Client: A phenylalanine on a target strand sits in the middle of this site. The target is a PadR family transcriptional regulator from Bacillota, or possibly one domain of it: MKSQMLKGVIEGVILKIIKDKETYGYEIVETLRLNGFYNMTESTVYPILQRLSKKGLIFSSKEKSKVGPKRKYYYITAKGEEYLLGFIEDFLELEENVRNILGVKNDNESR

The starting design is a 67-residue minibinder: SPDIERAFEKFQDAVDAIEEFAEDPSKRKDAEKAIQEFIAAGNKAGLPDSGQPLESLQRKFDEAANQ

Computed backbone of the complex, before any changes:
């Protein structure tokens, strides 16, 4: 998959994962890989999470865990939710427009 | 943004204060203050006080208070 296309999509996908539940970096990477993003790694995902944090789209905190050391949990902000809603709408429109052109019949325009 | 960075710091401070309150009931007011400081910093940063971050703090505080 071209890195430019992935860049425009992956931030919205990660925001959706965080919106759906309180989660942490390793779990985000696992969820991405289970959903077909096989080349996503911690080294790829953490810079994205840092960028989302700098934009105020997510917050994070180190929290006590019952198992192992403290984990860095991520939380979507109201600003992040607005961004995600806009992303979903834009992506659905893009997907439809692209499909219409890619699925266009060989046009022997009748008139 | 310095305001977003400050809100980030106050979020961590609030989490830490609630964890202390969970183990020491005398820390209740410290945790309440830390939550209010997060809310103020978030508002200054242009981040409304609704959403997962505030909801998670309130839930954690309520759990600590009901031990």
């Amino acid at each position: 998959m071209k890195s430019q296309m992935l860049k425009g999509v992956i931030e919205g996908v990660i925001l959706k994962i965080i919106k759906d539940k309180e989660t942490y970096g390793y779990e985000i990477v696992e969820t991405l890989r289970l959903n077909g993003f096989y080349n996503m790694t911690e080294s790829t995902v953490y810079p994205i999470l840092q960028r989302l944090s700098k934009k105020g789209l997510i917050f994070s905190s180190k929290e006590k865990s019952k198992v192992g050391p403290k984990r860095k949990y991520y939380y979507i902000t109201a600003k992040g939710e607005e961004y995600l809603l806009g992303f979903i709408e834009d992506f659905l429109e893009l997907e439809e427009n692209v499909r219409n052109i890619l699925g266009v019949k060989n046009d022997n325009e009748s008139r | 943004s310095p305001d977003i960075e400050r809100a980030f710091e106050k979020f961590q401070d609030a989490v830490d204060a609630i964890e202390e309150f969970a183990e020491d009931p005398s820390k209740r007011k410290d945790a309440e203050k830390a939550i209010q400081e997060f809310i103020a910093a978030g508002n200054k940063a242009g981040l409304p006080d609704s959403g997962q971050p505030l909801e998670s703090l309130q839930r954690k505080f309520d759990e600590a208070a009901n031990q």

How do they meet?

Consultant: Every structure and effect here is predicted, with no binding measurements involved. That phenylalanine is target F59, surrounded by binder A7, F8 and F11 from helix 1, F38 from helix 2, L47 from the following loop and P53 from helix 3. Helix 1 runs on toward target K64, while helix 3 covers target Y75.

Client: What does F8Q/V15I do in helix 1?

Consultant: It outperforms the start in silico by a wide margin and becomes the incumbent. Binder F8 lies against target S53, F59 and S60, whereas Q8 keeps the F59 contact and uses its amide to hydrogen-bond to the S60 backbone. The larger I15 reaches target E63 as well as S61. Either mutation, or both, could supply the gain.

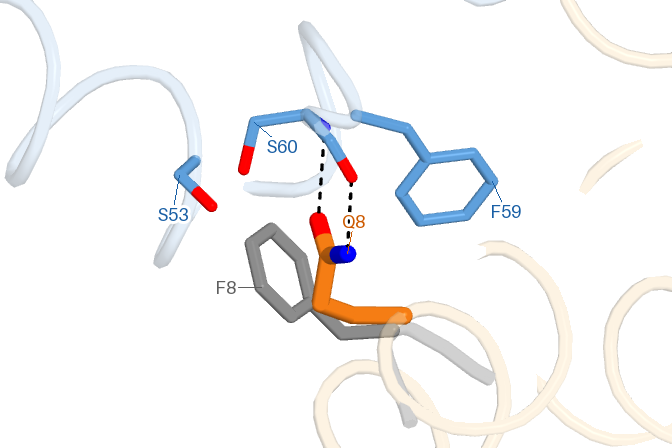
F8Q beside target S53, F59 and S60, with the old side chain gray, the new one orange and target residues blue. Each close-up shows one of several predicted models, with close polar atoms joined by dashes; the text follows the consensus of the predictions, so the two can differ.

Client: And A7L/E19R, in the same helix?

Consultant: That variant is a far poorer predicted binder. L7 still touches target F59, but R19 lacks the hydrogen bond E19 makes to the target K64 backbone. Binder E23 also loses its salt bridge to K64, and binder L47 leaves target F59 and K79. Crowding by leucine and a positive charge beside lysine are both plausible causes.

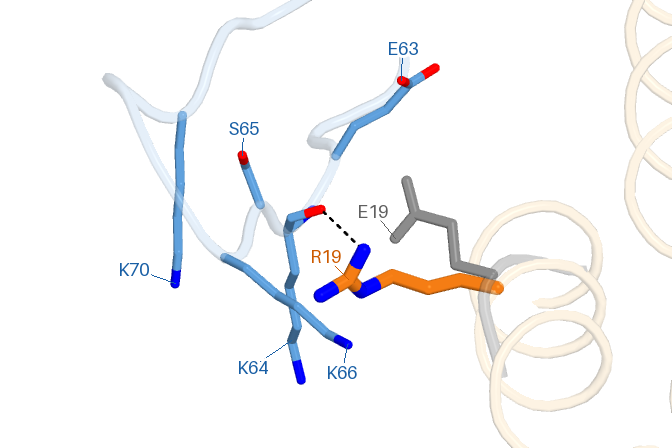
E19R with target E63, K64, S65, K66 and K70.

Client: What about Q52A in helix 3?

Consultant: It is predicted to be neutral, so the incumbent stays. Q52 hydrogen-bonds to the backbone of target I18, K19 and I76 and rests against Y75 and I76, while alanine only grazes the surface. The contacts don't explain why losing so much costs so little.

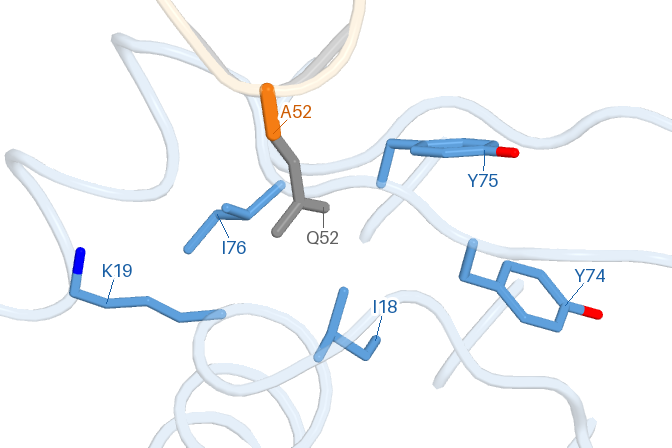
Q52A with target I18, K19, Y75 and I76.

Client: How does F11Y/D16F fare in helix 1?

Consultant: The calculation strongly disfavors it. In the incumbent, F11 nestles among target F59, S60, S61 and Y75, and D16 just brushes target K62. The variant has no reliable placement, so its contacts are unknown. Burying a tyrosine hydroxyl may be costly, but the new ring at 16 could also be responsible.

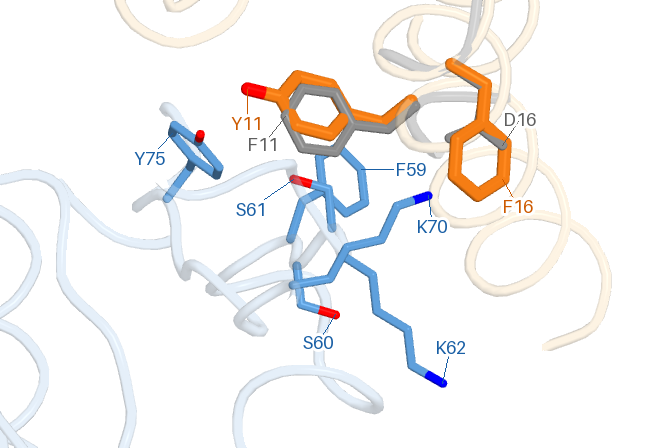
F11Y/D16F laid onto the earlier design's pose, with target F59, S61, K62 and Y75.

Client: And L47F/S56E, in the loop and helix 3?

Consultant: It is inferior by the score. F47 keeps leucine's contacts with target F59 and K79 and adds G56. E56 still meets target Y75, but puts negative charge near target E22 and E63. Binder R59 loses its salt bridge to E22, and Q52 its hydrogen bond to target I18. Repulsion seems likely, though the mutations aren't separated.

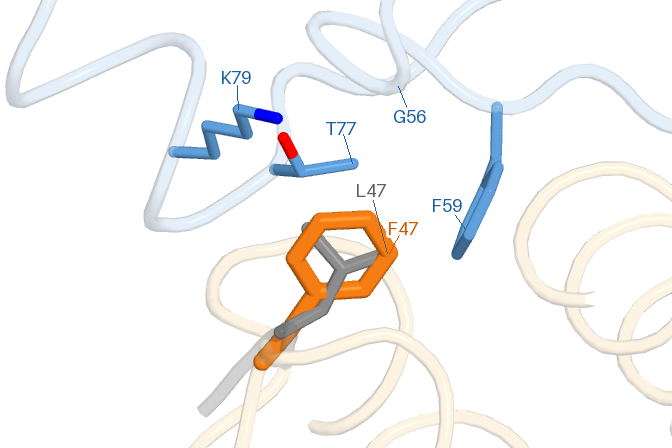
L47F with target G56, F59, T77 and K79.

Client: What happens with I4A/S56T?

Consultant: This pair underperforms in silico. Near the start of helix 1, I4 leans on target G56, which alanine hardly reaches. T56 touches target Y75 as serine does. Lost nonpolar contact is the visible suspect, although threonine's branching may also suit helix 3 less well.

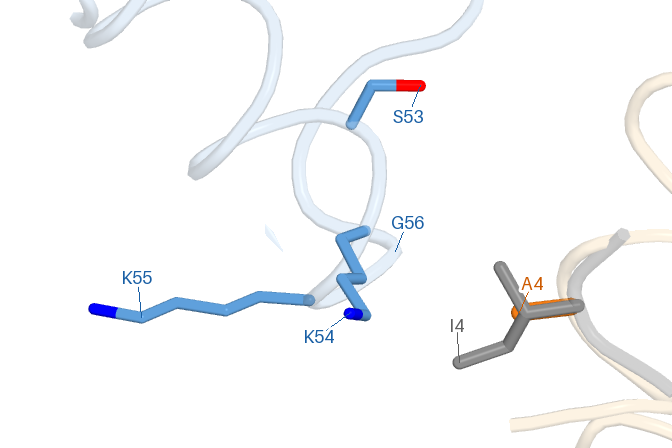
I4A with target S53, K54, K55 and G56.

Client: How about F11Y/P53E, in helices 1 and 3?

Consultant: It is predicted to be strongly deleterious. Binder F11 and P53 both cover target F59 and Y75, and no dependable pose emerges for their replacements. More polar groups may fit poorly against those rings. Both variants containing F11Y fare badly, which casts suspicion on it without isolating it.

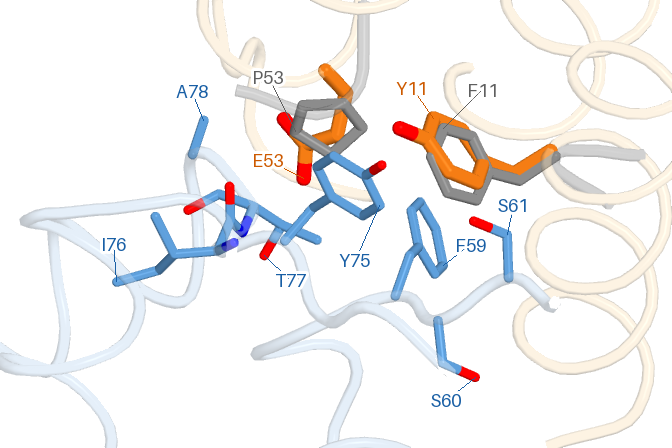
F11Y/P53E laid onto the earlier design's pose, with target F59, Y75, I76 and T77.

Client: What does G42L do in helix 2?

Consultant: It gives a better predicted binder, the new incumbent. G42 has no consistent target contact, whereas leucine reaches target F59. Binder Q52 gains a backbone-to-backbone hydrogen bond with target I76, as P53 loses touch with that residue. Leucine probably fills out the nonpolar enclosure around F59, and may also steady the helix.

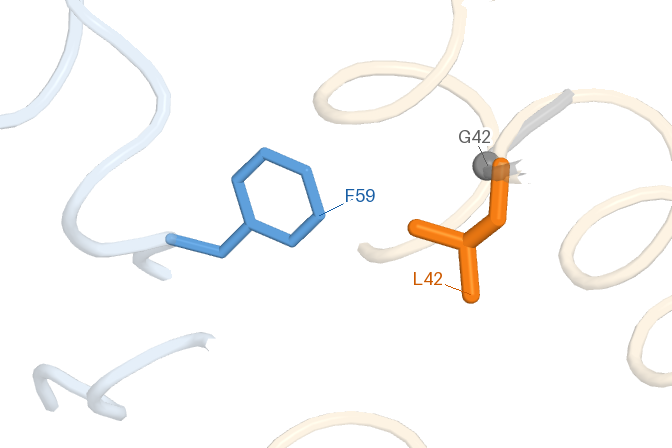
G42L beside target F59.

Client: And D49G in the loop?

Consultant: It is about level by the score and isn't kept. Neither aspartate nor glycine engages the target steadily here, which fits the lack of change.

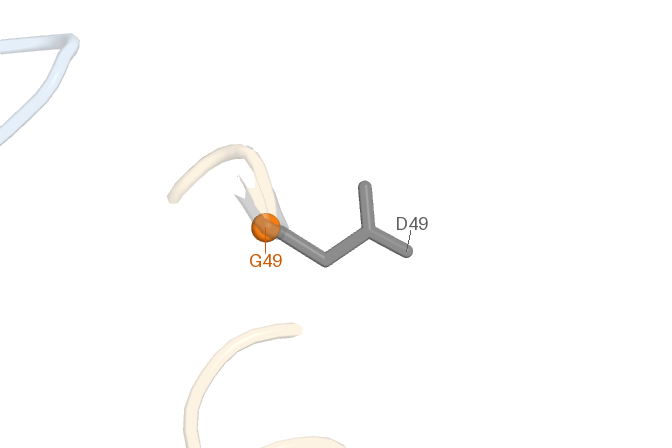
D49G, with no target residue near enough to draw.

Client: What about E20D/K44V, in helices 1 and 2?

Consultant: The calculation is indifferent, and the incumbent stands. Neither position holds a lasting target contact before or after, so the shorter acid and the lost positive charge apparently matter little together.

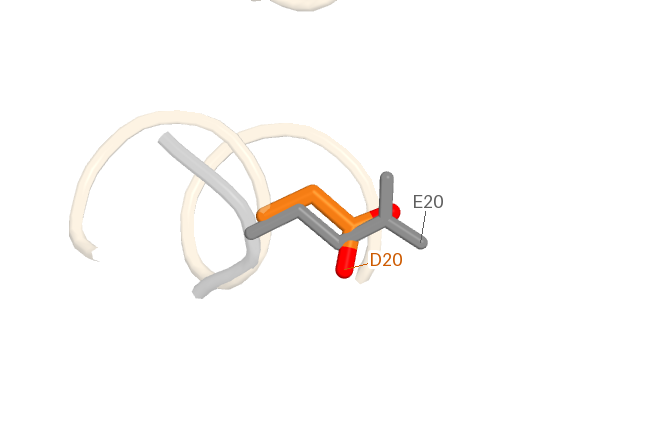
E20D, with no target residue within drawing range.

Client: And D49G/G51K, where the loop enters helix 3?

Consultant: This variant is superior by the score and becomes the incumbent. G51 skims target I76, A78 and E81, yet K51 has no steady partner, and G49 only comes to graze target A78. The neighbors change more. Binder L47 and S50 gain contact with target T77, and S50 hydrogen-bonds to the A78 backbone. In exchange, binder P48 leaves A78, P53 leaves T77, and Q52 loses its backbone-to-backbone bond with I76. The loop seems to settle differently. Since D49G alone is neutral, G51K appears to matter, either by itself or helped by the flexible glycine.

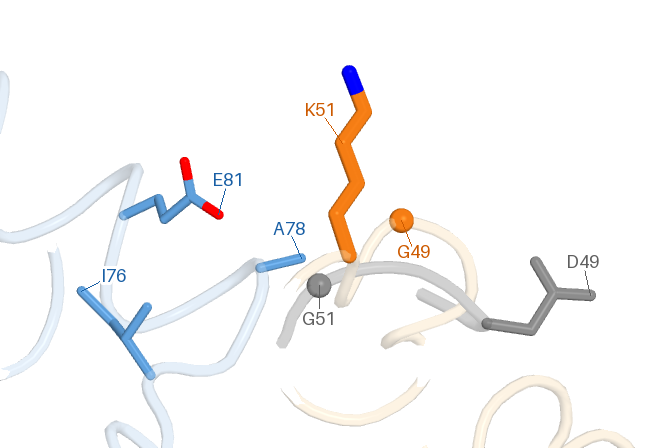
D49G/G51K with target I76, A78 and E81.

Client: How does Q52D compare?

Consultant: It is a poorer predicted binder. Aspartate still touches target I76, but gives up glutamine's hydrogen bonds to the target backbone and its contacts with E22 and Y75, and sits near target E81. Because alanine is tolerated in an earlier incumbent, charge repulsion is a likelier explanation than the missing bonds alone.

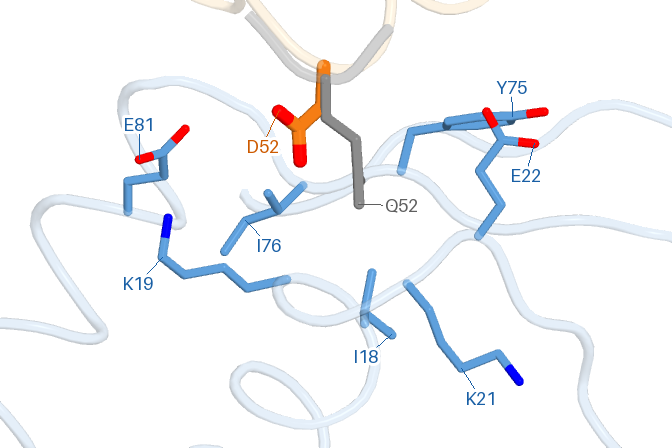
Q52D with target I18, K19, E22, Y75, I76 and E81.

Client: What of E23L/L47I, in helix 1 and the loop?

Consultant: Together they are predicted to be neutral and aren't carried forward. L23 forfeits the salt bridge to target K64. I47 retains target T77 and K79 while trading F59 for A78. Either the lost contacts are dispensable or the effects offset each other.

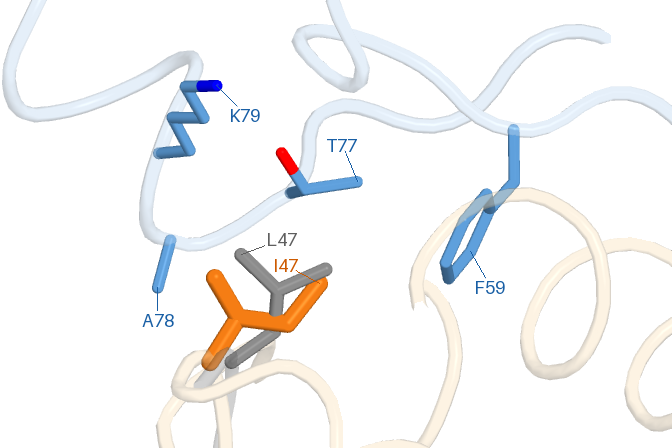
L47I with target F59, T77, A78 and K79.

Client: And Q8Y/P53M, in helices 1 and 3?

Consultant: It underperforms heavily in silico. Binder Q8 bonds to the target S60 backbone and touches F59, while P53 lies against target F59 and Y75. The variant cannot be placed with confidence. Bulkier side chains may crowd this area, but neither mutation can be singled out.

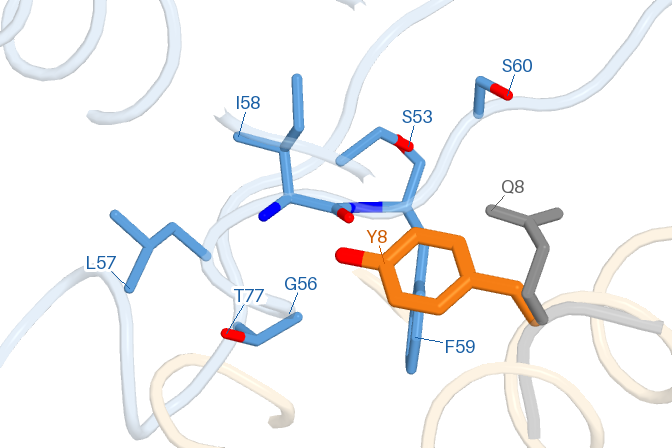
Q8Y laid onto the earlier design's pose, with target S53, I58, F59 and S60.

Client: What does Q8L/L47R do?

Consultant: It is far inferior by the score, again without a trustworthy pose. Leucine's side chain cannot reproduce the Q8 hydrogen bond to target S60, and arginine brings positive charge to where L47 meets target F59, T77 and K79. Either could contribute.

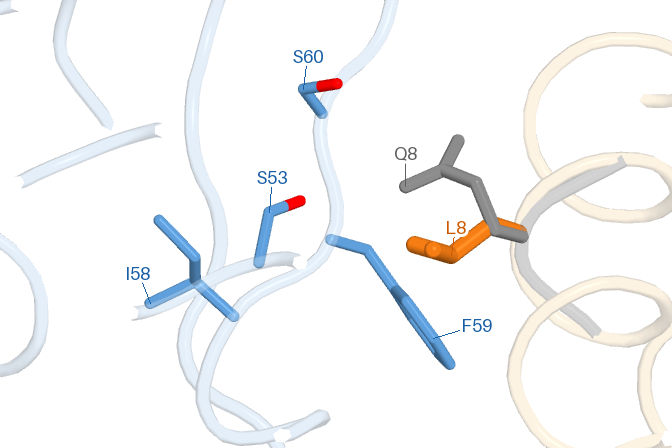
Q8L laid onto the earlier design's pose, with target S53, I58, F59 and S60.

Client: How about A7D/D16E in helix 1?

Consultant: The calculation disfavors it by a large margin. D7 loses alanine's contact with target F59, and E16 loses a faint one with target K62. Binder F11, I15 and F38 part from target S60, S61 and F59 respectively. New hydrogen bonds, from binder Q12 to target S61 and binder S50 to target E81, don't compensate. A carboxylate beside the aromatic ring is the likelier problem, though it isn't tested alone.

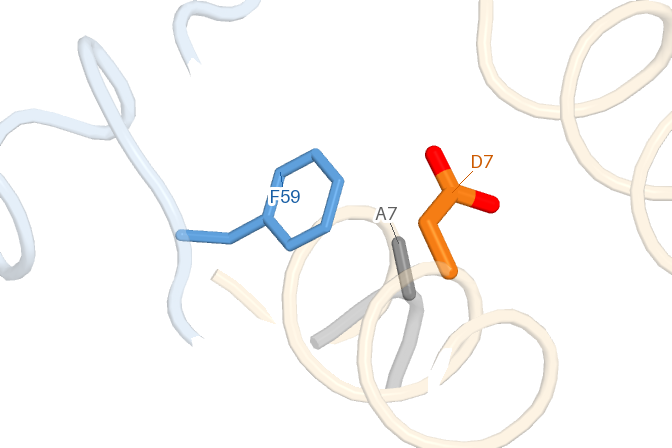
A7D beside target F59.

Client: Which design comes out best overall?

Consultant: The one carrying F8Q/V15I/G42L/D49G/G51K, a far better predicted binder than the start, with a confidently modelled interface: SPDIERAQEKFQDAIDAIEEFAEDPSKRKDAEKAIQEFIAALNKAGLPGSKQPLESLQRKFDEAANQ

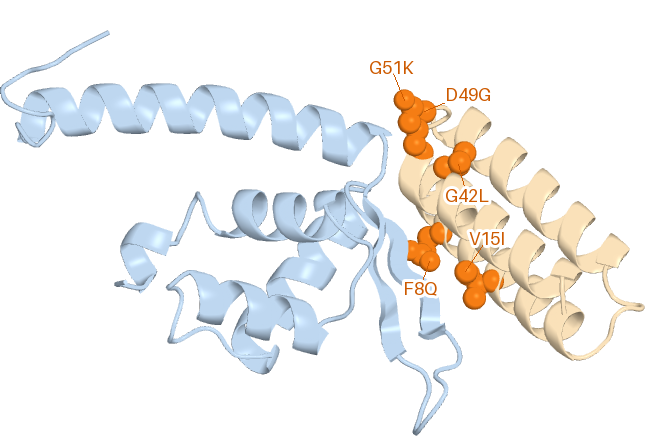
The final complex, with the target pale blue, the binder pale orange and side chains that differ from the start as orange spheres.

Client: So what does this target want from a binder?

Consultant: The predictions favor a snug, mostly nonpolar enclosure around target F59: a small A7, aromatic F11 and F38, aliphatic L42 and L47, and a compact P53, with F11 and P53 also covering target Y75. Among these, only L42 has its benefit shown by a single mutation. Aliphatic I4 and I15 extend the contact along helix 1.

Around that core, the favored design offers hydrogen bonds to the target backbone from Q8, Q12, E19, S50 and Q52, though alanine is tolerated at 52. G49 with K51 appears to help seat the loop. At the rim, binder R59, K60 and E23 pair with target E22, E63 and K64, the last pairing possibly expendable.

The calculations argue against an acid at binder position 52. With less certainty, since the mutations come in pairs, they also discourage acids at 7, 53 and 56, arginine at 19 or 47, extra bulk at 7 or 53, tyrosine at 11, leucine or tyrosine at 8, and trimming I4.